The target is an EfeO-type cupredoxin-like domain-containing protein from Phenylobacterium soli.

Target sequence: MLVLGALLTVAGCGKPQPRTFTVTIADMAFGPAPADARVGDHIRFVNADMFEHTATARDGAFDLDLAPKASGEAVLSRAGQLAFYCRFHPGMTGVIAVSP

Starting minibinder sequence: DNPNNVYFDESERRQIVGVLDMILAGAPPEHREAIARMRELGKRPDVPADDFLAHFRELIRQTTDPVTRKRLEHMLSDLERKVREKKAAAAAQ

Predicted structure:
């Protein structure tokens, strides 16, 4: 009796390709955070303001200096709520929810 | 009136007001009225940028709290860069 082996397709919890999300800084505020960011994704911060800004993680994961019209990228390396702020402007804050 | 004047546009004025609001919120009481007056000046579309900077420098000279003064000086540095850019763009046109 021959048993034909079916190709076993494992429903993967494999990682999707890392994506790059953009957060634009405009009018002294961080723009919308991505809703579906995952560990390994990149966040590109774009400074559209005429003032210098930073994108600085409270946990120390990144600290990007952003001259006017400049951009910078960071990797989301930890799951959880990632809080970030501008070192020059104390009221400029944001949060990204990062899934494993 | 100086025909070489540049002016801040609406978006630039919103950003100026935003920075001054943040500085005002963290400032000691003795500096708040002067910063608030500067913020109100920043809303006006008819103030030449060089006149705005002159008033801003006077605000800094009157500011004794070192944290507040450092924040104003950093803001002035950004404003001076922007005004230089606006003047360069105007000269190229």
């Amino acid at each position: 009796m021959l048993v034909l082996g079916a190709l076993l397709t494992v429903a993967g919890c494999g990682k999707p390709q890392p994506r790059t999300f953009t957060v634009t800084i405009a009018d002294m505020a961080f723009g919308p955070a991505p809703a579906d960011a995952r560990v390994g994704d990149h966040i590109r911060f774009v400074n559209a303001d005429m003032f210098e800004h930073t994108a600085t993680a409270r946990d120390g994961a990144f600290d990007l200096d952003l001259a006017p019209k400049a951009s910078g990228e960071a990797v989301l390396s930890r799951a959880g709520q990632l809080a970030f702020y501008c070192r020059f402007h104390p009221g400029m804050t944001g949060v990204i929810a990062v899934s494993p | 009136d100086n025909p070489n004047n540049v002016y801040f546009d609406e978006s630039e004025r919103r950003q100026i007001v935003g920075v001054l609001d943040m500085i005002l919120a963290g400032a000691p009481p003795e500096h708040r009225e002067a910063i608030a007056r500067m913020r109100e000046l920043g809303k006006r579309p008819d103030v030449p940028a060089d006149d705005f900077l002159a008033h801003f420098r006077e605000l800094i000279r009157q500011t004794t709290d070192p944290v507040t003064r450092k924040r104003l000086e950093h803001m002035l540095s950004d404003l001076e860069r922007k005004v230089r850019e606006k003047k360069a763009a105007a000269a190229a046109q």

Every structure and binding outcome described here is a computational prediction rather than a measurement.

## Variant 1: V19I/R71L

Is V19I/R71L something I'd regret ordering?

Prediction: Probably; modelled binding gets worse. On binder helix 1, Ile19 meets the same target residues as valine: Met28, Phe51 and His89. On helix 4, Leu71 rests against target Pro90, which arginine only grazes. These contacts don't explain the decline, and the starting design remains the current lead.

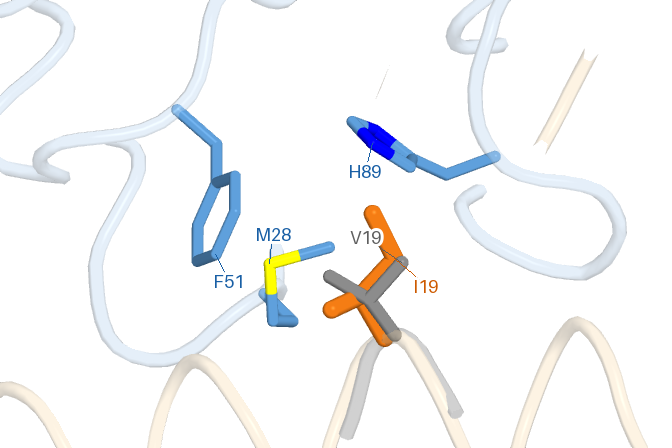
V19I beside target Met28, Phe51 and His89, with the old side chain gray, the new one orange and target residues blue. These views use one predicted model apiece and draw its polar contacts as dashes; only those that persist from model to model count as bonds in the text.

## Variant 2: Q15L/K82I

Would dropping Q15L/K82I from the panel mean missing a better binder?

Prediction: No, drop it; expected binding declines sharply. In the current lead, binder Gln15 lies against target Asp49, Met50 and Phe51 and hydrogen-bonds to the Met50 backbone, while binder Lys82 also touches Met50. The variant has no reliable placement on the target. Leucine's side chain cannot make that hydrogen bond, though either edit could be responsible.

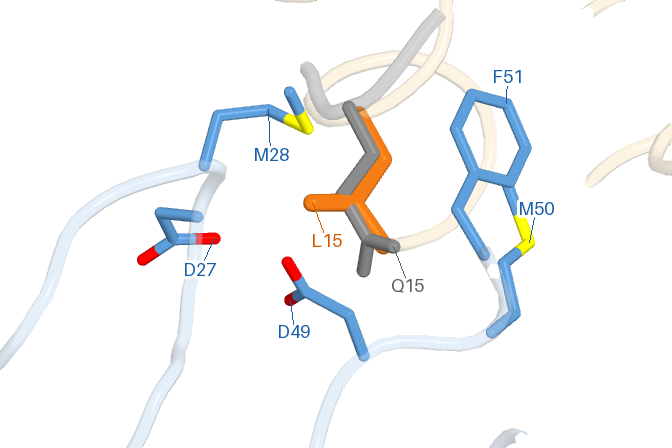
Q15L with target Asp27, Met28, Asp49, Met50 and Phe51.

## Variant 3: E12F

Would you expect E12F to help this binder engage the target?

Prediction: No, it should greatly hinder engagement. Glu12, on binder helix 1, sits against target Met50; with phenylalanine, the bound arrangement becomes uncertain. Aromatic rings often pair well with methionine, but this site may prefer a flexible, polar side chain.

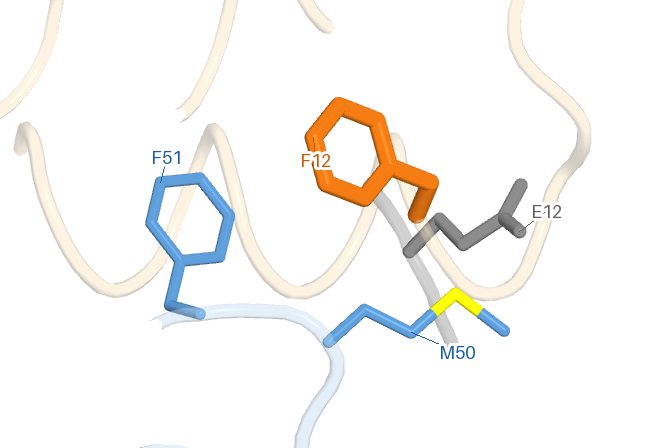
E12F near target Met50 and Phe51.

## Variant 4: Q15M/H74F

Is Q15M/H74F an upgrade over the current lead?

Prediction: No, it's a large downgrade in computed binding. His74, on binder helix 4, hydrogen-bonds to target Glu52 and leans on target Phe88. The edits remove the hydrogen-bonding groups of both His74 and binder Gln15, which may be why no dependable complex emerges.

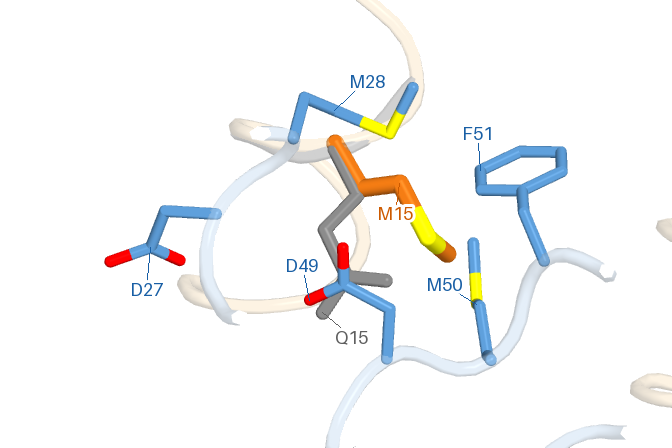
Q15M, overlaid on the earlier design's pose, with target Asp27, Met28, Asp49, Met50 and Phe51.

## Variant 5: H74Y

Does H74Y compromise binding relative to the current lead?

Prediction: Yes, modelled binding suffers badly. The binder can no longer be placed with confidence. Tyrosine is aromatic and can hydrogen-bond, but it is longer than histidine, so the fit beside target Glu52 and Phe88 may depend on the smaller ring's geometry.

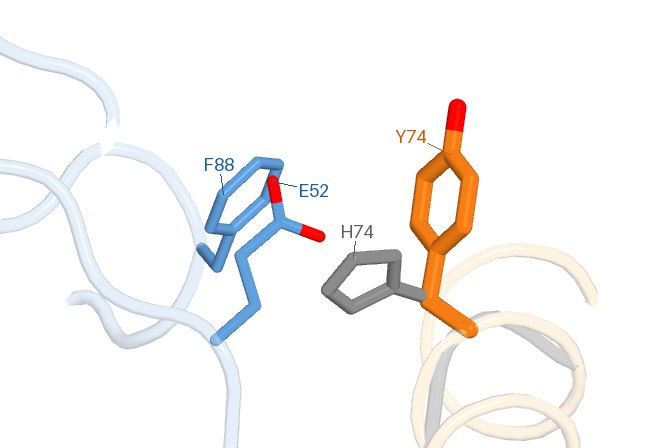
H74Y, overlaid on the earlier design's pose, beside target Glu52 and Phe88.

## Variant 6: R81W

Would I regret ordering R81W, binding-wise?

Prediction: Not really; expected binding is about the same. Arg81, on binder helix 4, only brushes target Glu52 and Pro68, and tryptophan finds no lasting partner. Binder Gln15 loses its packing against target Met50, and binder Met22 against target Gly91, at little apparent cost. The edit is not kept.

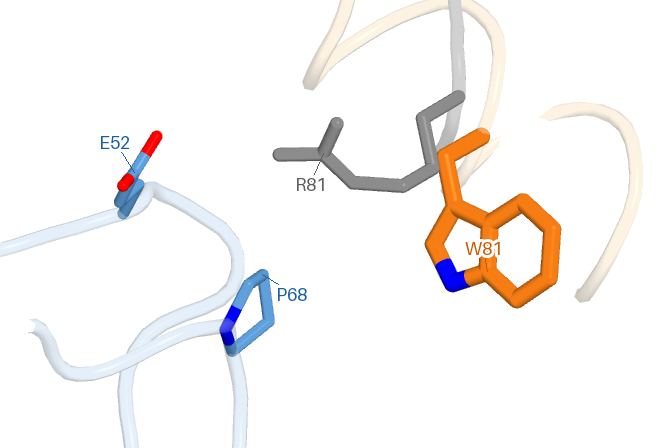
R81W with target Glu52 and Pro68.

## Variant 7: R14K/M75Y

If I drop R14K/M75Y, do I miss a better binder?

Prediction: No; computed binding falls steeply. In the current lead, Arg14 on helix 1 forms a salt bridge with target Asp27, and Met75 on helix 4 presses against target Phe51. The variant yields no trustworthy bound structure. Lysine's shorter reach, tyrosine's bulk or both could be the cause.

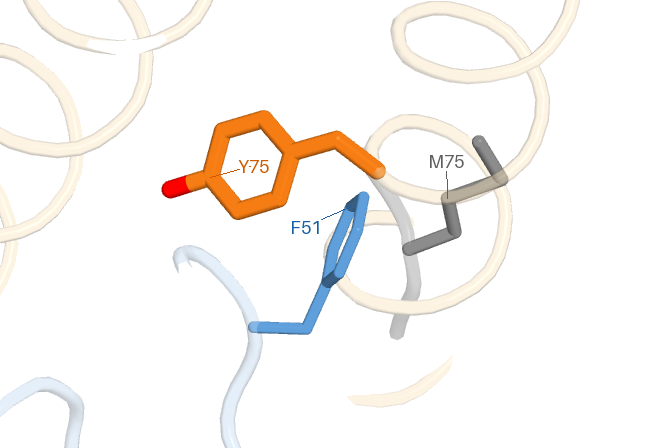
M75Y beside target Phe51.

## Variant 8: V19K/M75H/K82R

Should V19K/M75H/K82R help the binder engage?

Prediction: No, engagement is expected to be far poorer. Binder Val19 and Met75 both contact target Phe51, and binder Lys82 contacts target Met50. After the edits, the binder's position is unresolved. Charged or polar groups around Phe51 are plausibly costly, but no edit can be singled out.

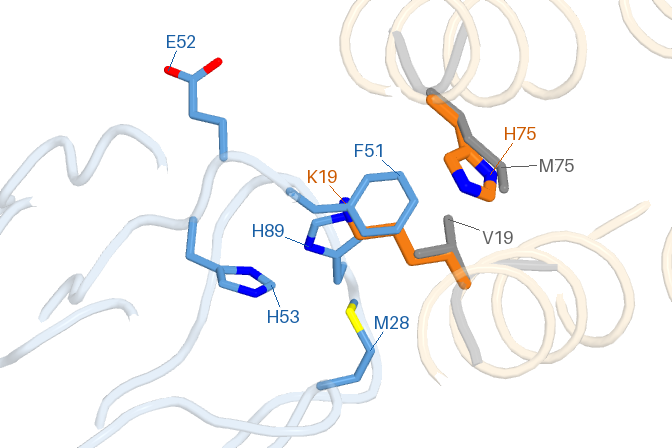
V19K and M75H, overlaid on the earlier design's pose, with target Met28, Phe51, Glu52, His53 and His89.

## Variant 9: V19A/E73R

Is V19A/E73R an upgrade for binding?

Prediction: Yes, it's a modelled upgrade. Binder Ala19 still touches target Met28 and Phe51 but no longer reaches His89, and binder Ile16 loses contact with Phe51. Position 73, on binder helix 4, has no stable target contact before or after. The contacts don't explain the gain. Both edits carry forward into the current lead.

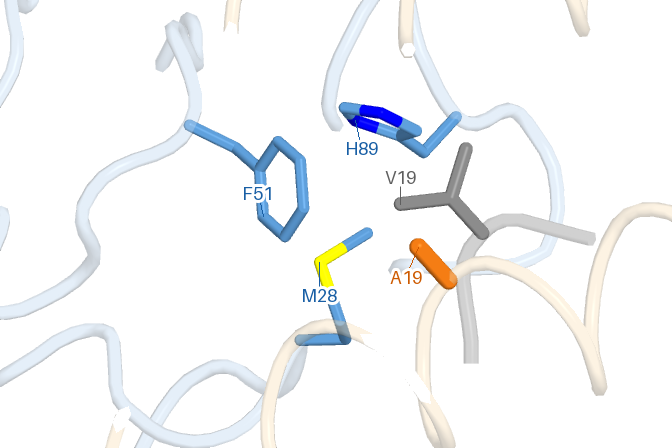
V19A with target Met28, Phe51 and His89.

## Variant 10: M22F

Does M22F compromise binding relative to the current lead?

Prediction: No, computed binding improves. In the current lead, Met22 on helix 1 touches target Met28 and Met92. Phe22 keeps these and also reaches target His89 and Gly91. Its broad, rigid ring probably covers this largely nonpolar loop surface more fully. M22F joins the current lead.

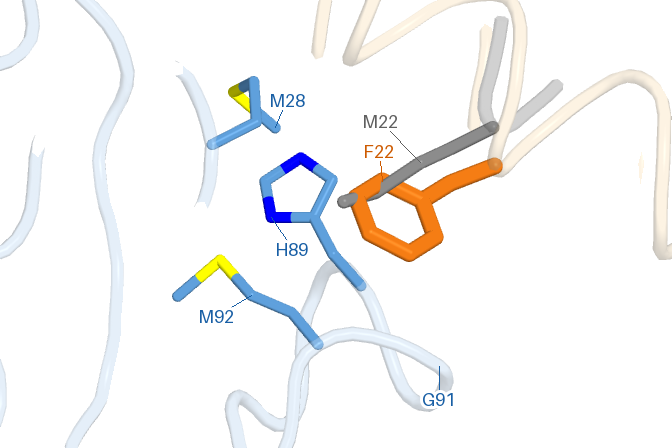
M22F with target Met28, His89, Gly91 and Met92.

## Variant 11: H74R/D78W

Is H74R/D78W an order I'd regret?

Prediction: Probably; expected binding gets much worse. Asp78, on binder helix 4, touches target Phe51 and hydrogen-bonds to the backbone of target Glu52, despite their like charges. Binder His74 bonds to Glu52 too. Replacing both leaves no convincing docked arrangement, perhaps because larger side chains disrupt this polar fit.

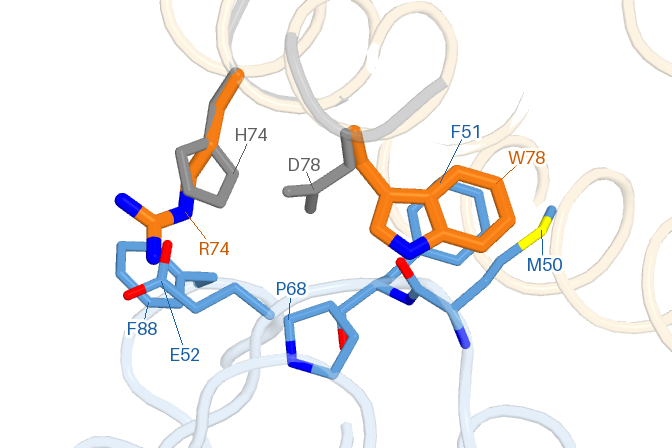
D78W and H74R, overlaid on the earlier design's pose, with target Met50, Phe51, Glu52, Pro68 and Phe88.

## Variant 12: E12A

Would leaving E12A off the panel mean missing a better binder?

Prediction: No, leave it off; modelled binding drops a long way. Alanine removes most of the binder side chain that lies against target Met50, and the complex becomes uncertain. Given the result for E12F, glutamate's flexible length, its charge or both may matter.

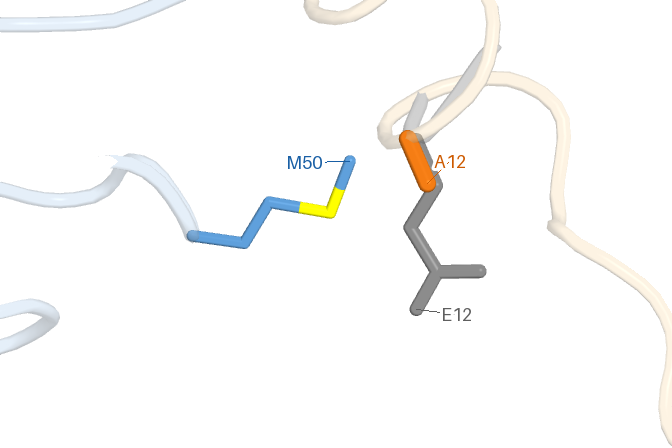
E12A, overlaid on the earlier design's pose, near target Met50.

## Variant 13: V6L/G18K/F56L

Would you expect V6L/G18K/F56L to help engagement?

Prediction: Yes, it should help. Gly18, on binder helix 1, scarcely reaches target Met28, whereas Lys18 lies against it and hydrogen-bonds to the backbone of target Asp27. Binder positions 6, in a loop, and 56, on helix 3, make no consistent target contact in either form.

Elsewhere, binder Gln15 gains contact with target Met28 and a hydrogen bond to target Asp49, binder Leu79 reaches target Met50, and binder Ala19 loses Met28. Lys18 offers the most direct explanation, but its effect is not isolated. All three edits enter the current lead.

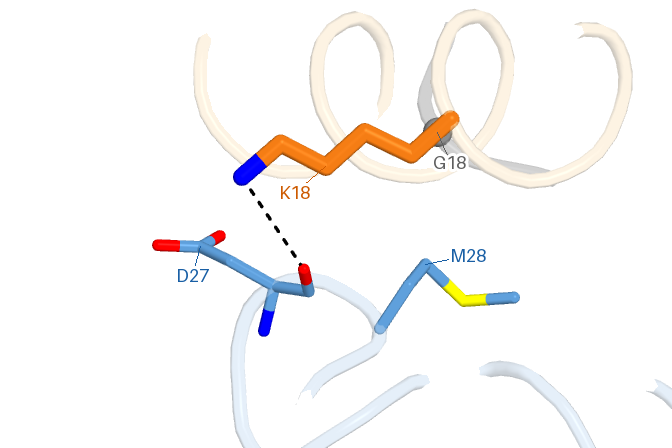
G18K beside target Asp27 and Met28.

## Variant 14: Q15M/R81L

Is Q15M/R81L an upgrade over the current lead?

Prediction: No, it's a downgrade in computed binding. Binder Met15 preserves glutamine's packing against target Met28, Asp49, Met50 and Phe51, but not its hydrogen bonds to Asp49 and the Met50 backbone. Binder Leu81 has no steady partner, where arginine skims target Met50 and Pro68. Binder Lys18 gains a salt bridge to target Asp27, while binder Leu79 loses Met50. The missing hydrogen bonds are a plausible cause, though R81L may contribute.

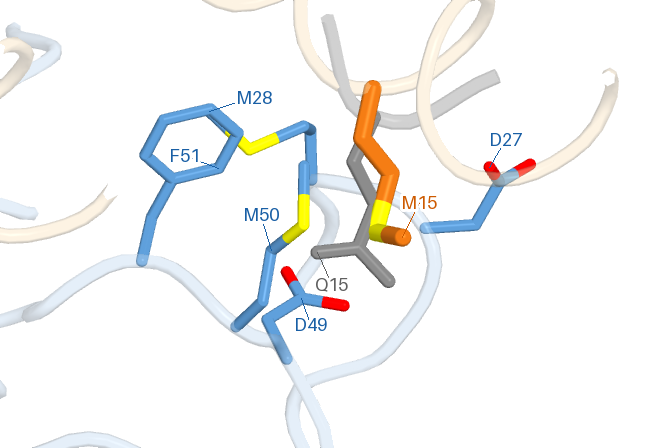
Q15M with target Asp27, Met28, Asp49, Met50 and Phe51.

## Variant 15: Q15I/D78M

Does Q15I/D78M compromise binding?

Prediction: Yes, expected binding is severely compromised. Binder Ile15 loses glutamine's hydrogen bonds and its contact with target Asp49. Binder Met78 touches target Phe51 and Glu52 but gives up the bond to the Glu52 backbone, and binder Leu79 loses target Met50. Losing polar anchors on both helices seems to outweigh any relief of charge repulsion.

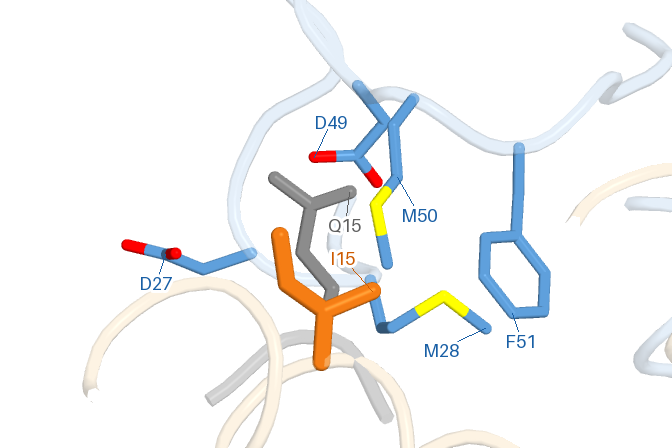
Q15I with target Asp27, Met28, Asp49, Met50 and Phe51.

## Variant 16: E12R

Is E12R something I'd regret ordering?

Prediction: Probably; modelled binding gets worse. Binder Arg12 rests on target Met50 as glutamate does, so the contacts leave the decline unexplained. A long, flexible side chain appears insufficient here, and the negative charge may count.

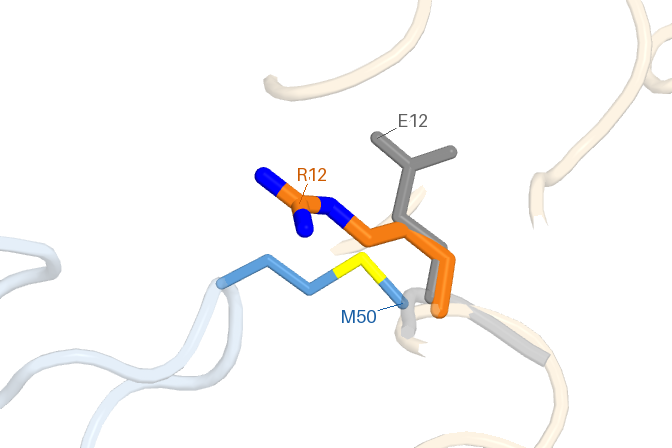
E12R beside target Met50.

## Variant 17: F22Q/M38A/R73E

Would dropping F22Q/M38A/R73E mean missing a better binder?

Prediction: No, drop it; computed binding declines. Binder Gln22 keeps target His89 and Gly91 but loses the ring's contacts with Met28 and Met92. Target Met28 also loses binder Gln15 and regains binder Ala19. Binder positions 38, on helix 2, and 73 have no persistent target contact either way. Poorer coverage of the methionines may explain the result, although the other edits could matter.

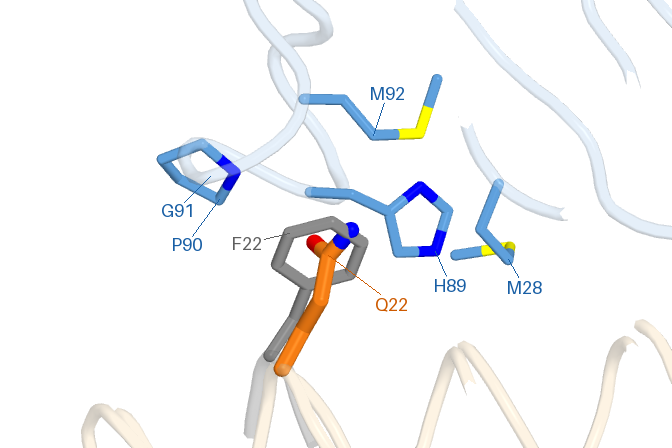
F22Q with target Met28, His89, Pro90, Gly91 and Met92.

## What the predictions favor

The best design is variant 13, which carries V6L/G18K/V19A/M22F/F56L/E73R relative to the start. It is predicted to bind far better than the starting design, with a confidently modelled interface.

Final sequence: DNPNNLYFDESERRQIVKALDFILAGAPPEHREAIARMRELGKRPDVPADDFLAHLRELIRQTTDPVTRKRLRHMLSDLERKVREKKAAAAAQ

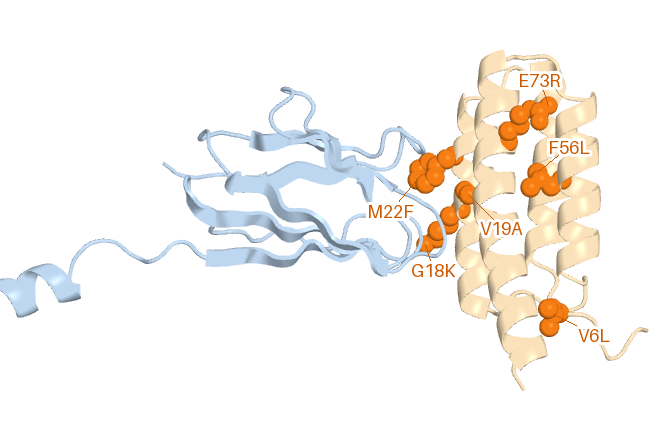
The final complex, with the target pale blue, the binder pale orange and side chains that differ from the start as orange spheres.

The predictions favor nonpolar packing from binder helices 1 and 4 against the target's loops. Binder Ile16, Ala19, Met75 and Leu79 gather around target Phe51, while binder Glu12, Ile16, Leu79 and Lys82 meet target Met50. An aromatic ring at binder position 22, covering target Met28, His89, Gly91 and Met92, is the only gain traced to a single edit. A small residue seems to suit position 19, though it is never edited alone.

They also favor polar anchors around that packing. Binder Arg14 and Lys18 offer long, basic side chains to target Asp27. Binder Gln15 uses its amide to bond to target Asp49 and the Met50 backbone, and the binder's compact His74 and Asp78 hold target Glu52.

On the binder, the predictions argue against replacing Glu12 with phenylalanine, alanine or arginine, or His74 with tyrosine. More tentatively, because the evidence comes from combined edits, they disfavor hydrophobic replacements for Gln15 or Asp78, glutamine at position 22, and bulkier or more polar side chains at positions 19 and 75 beside target Phe51.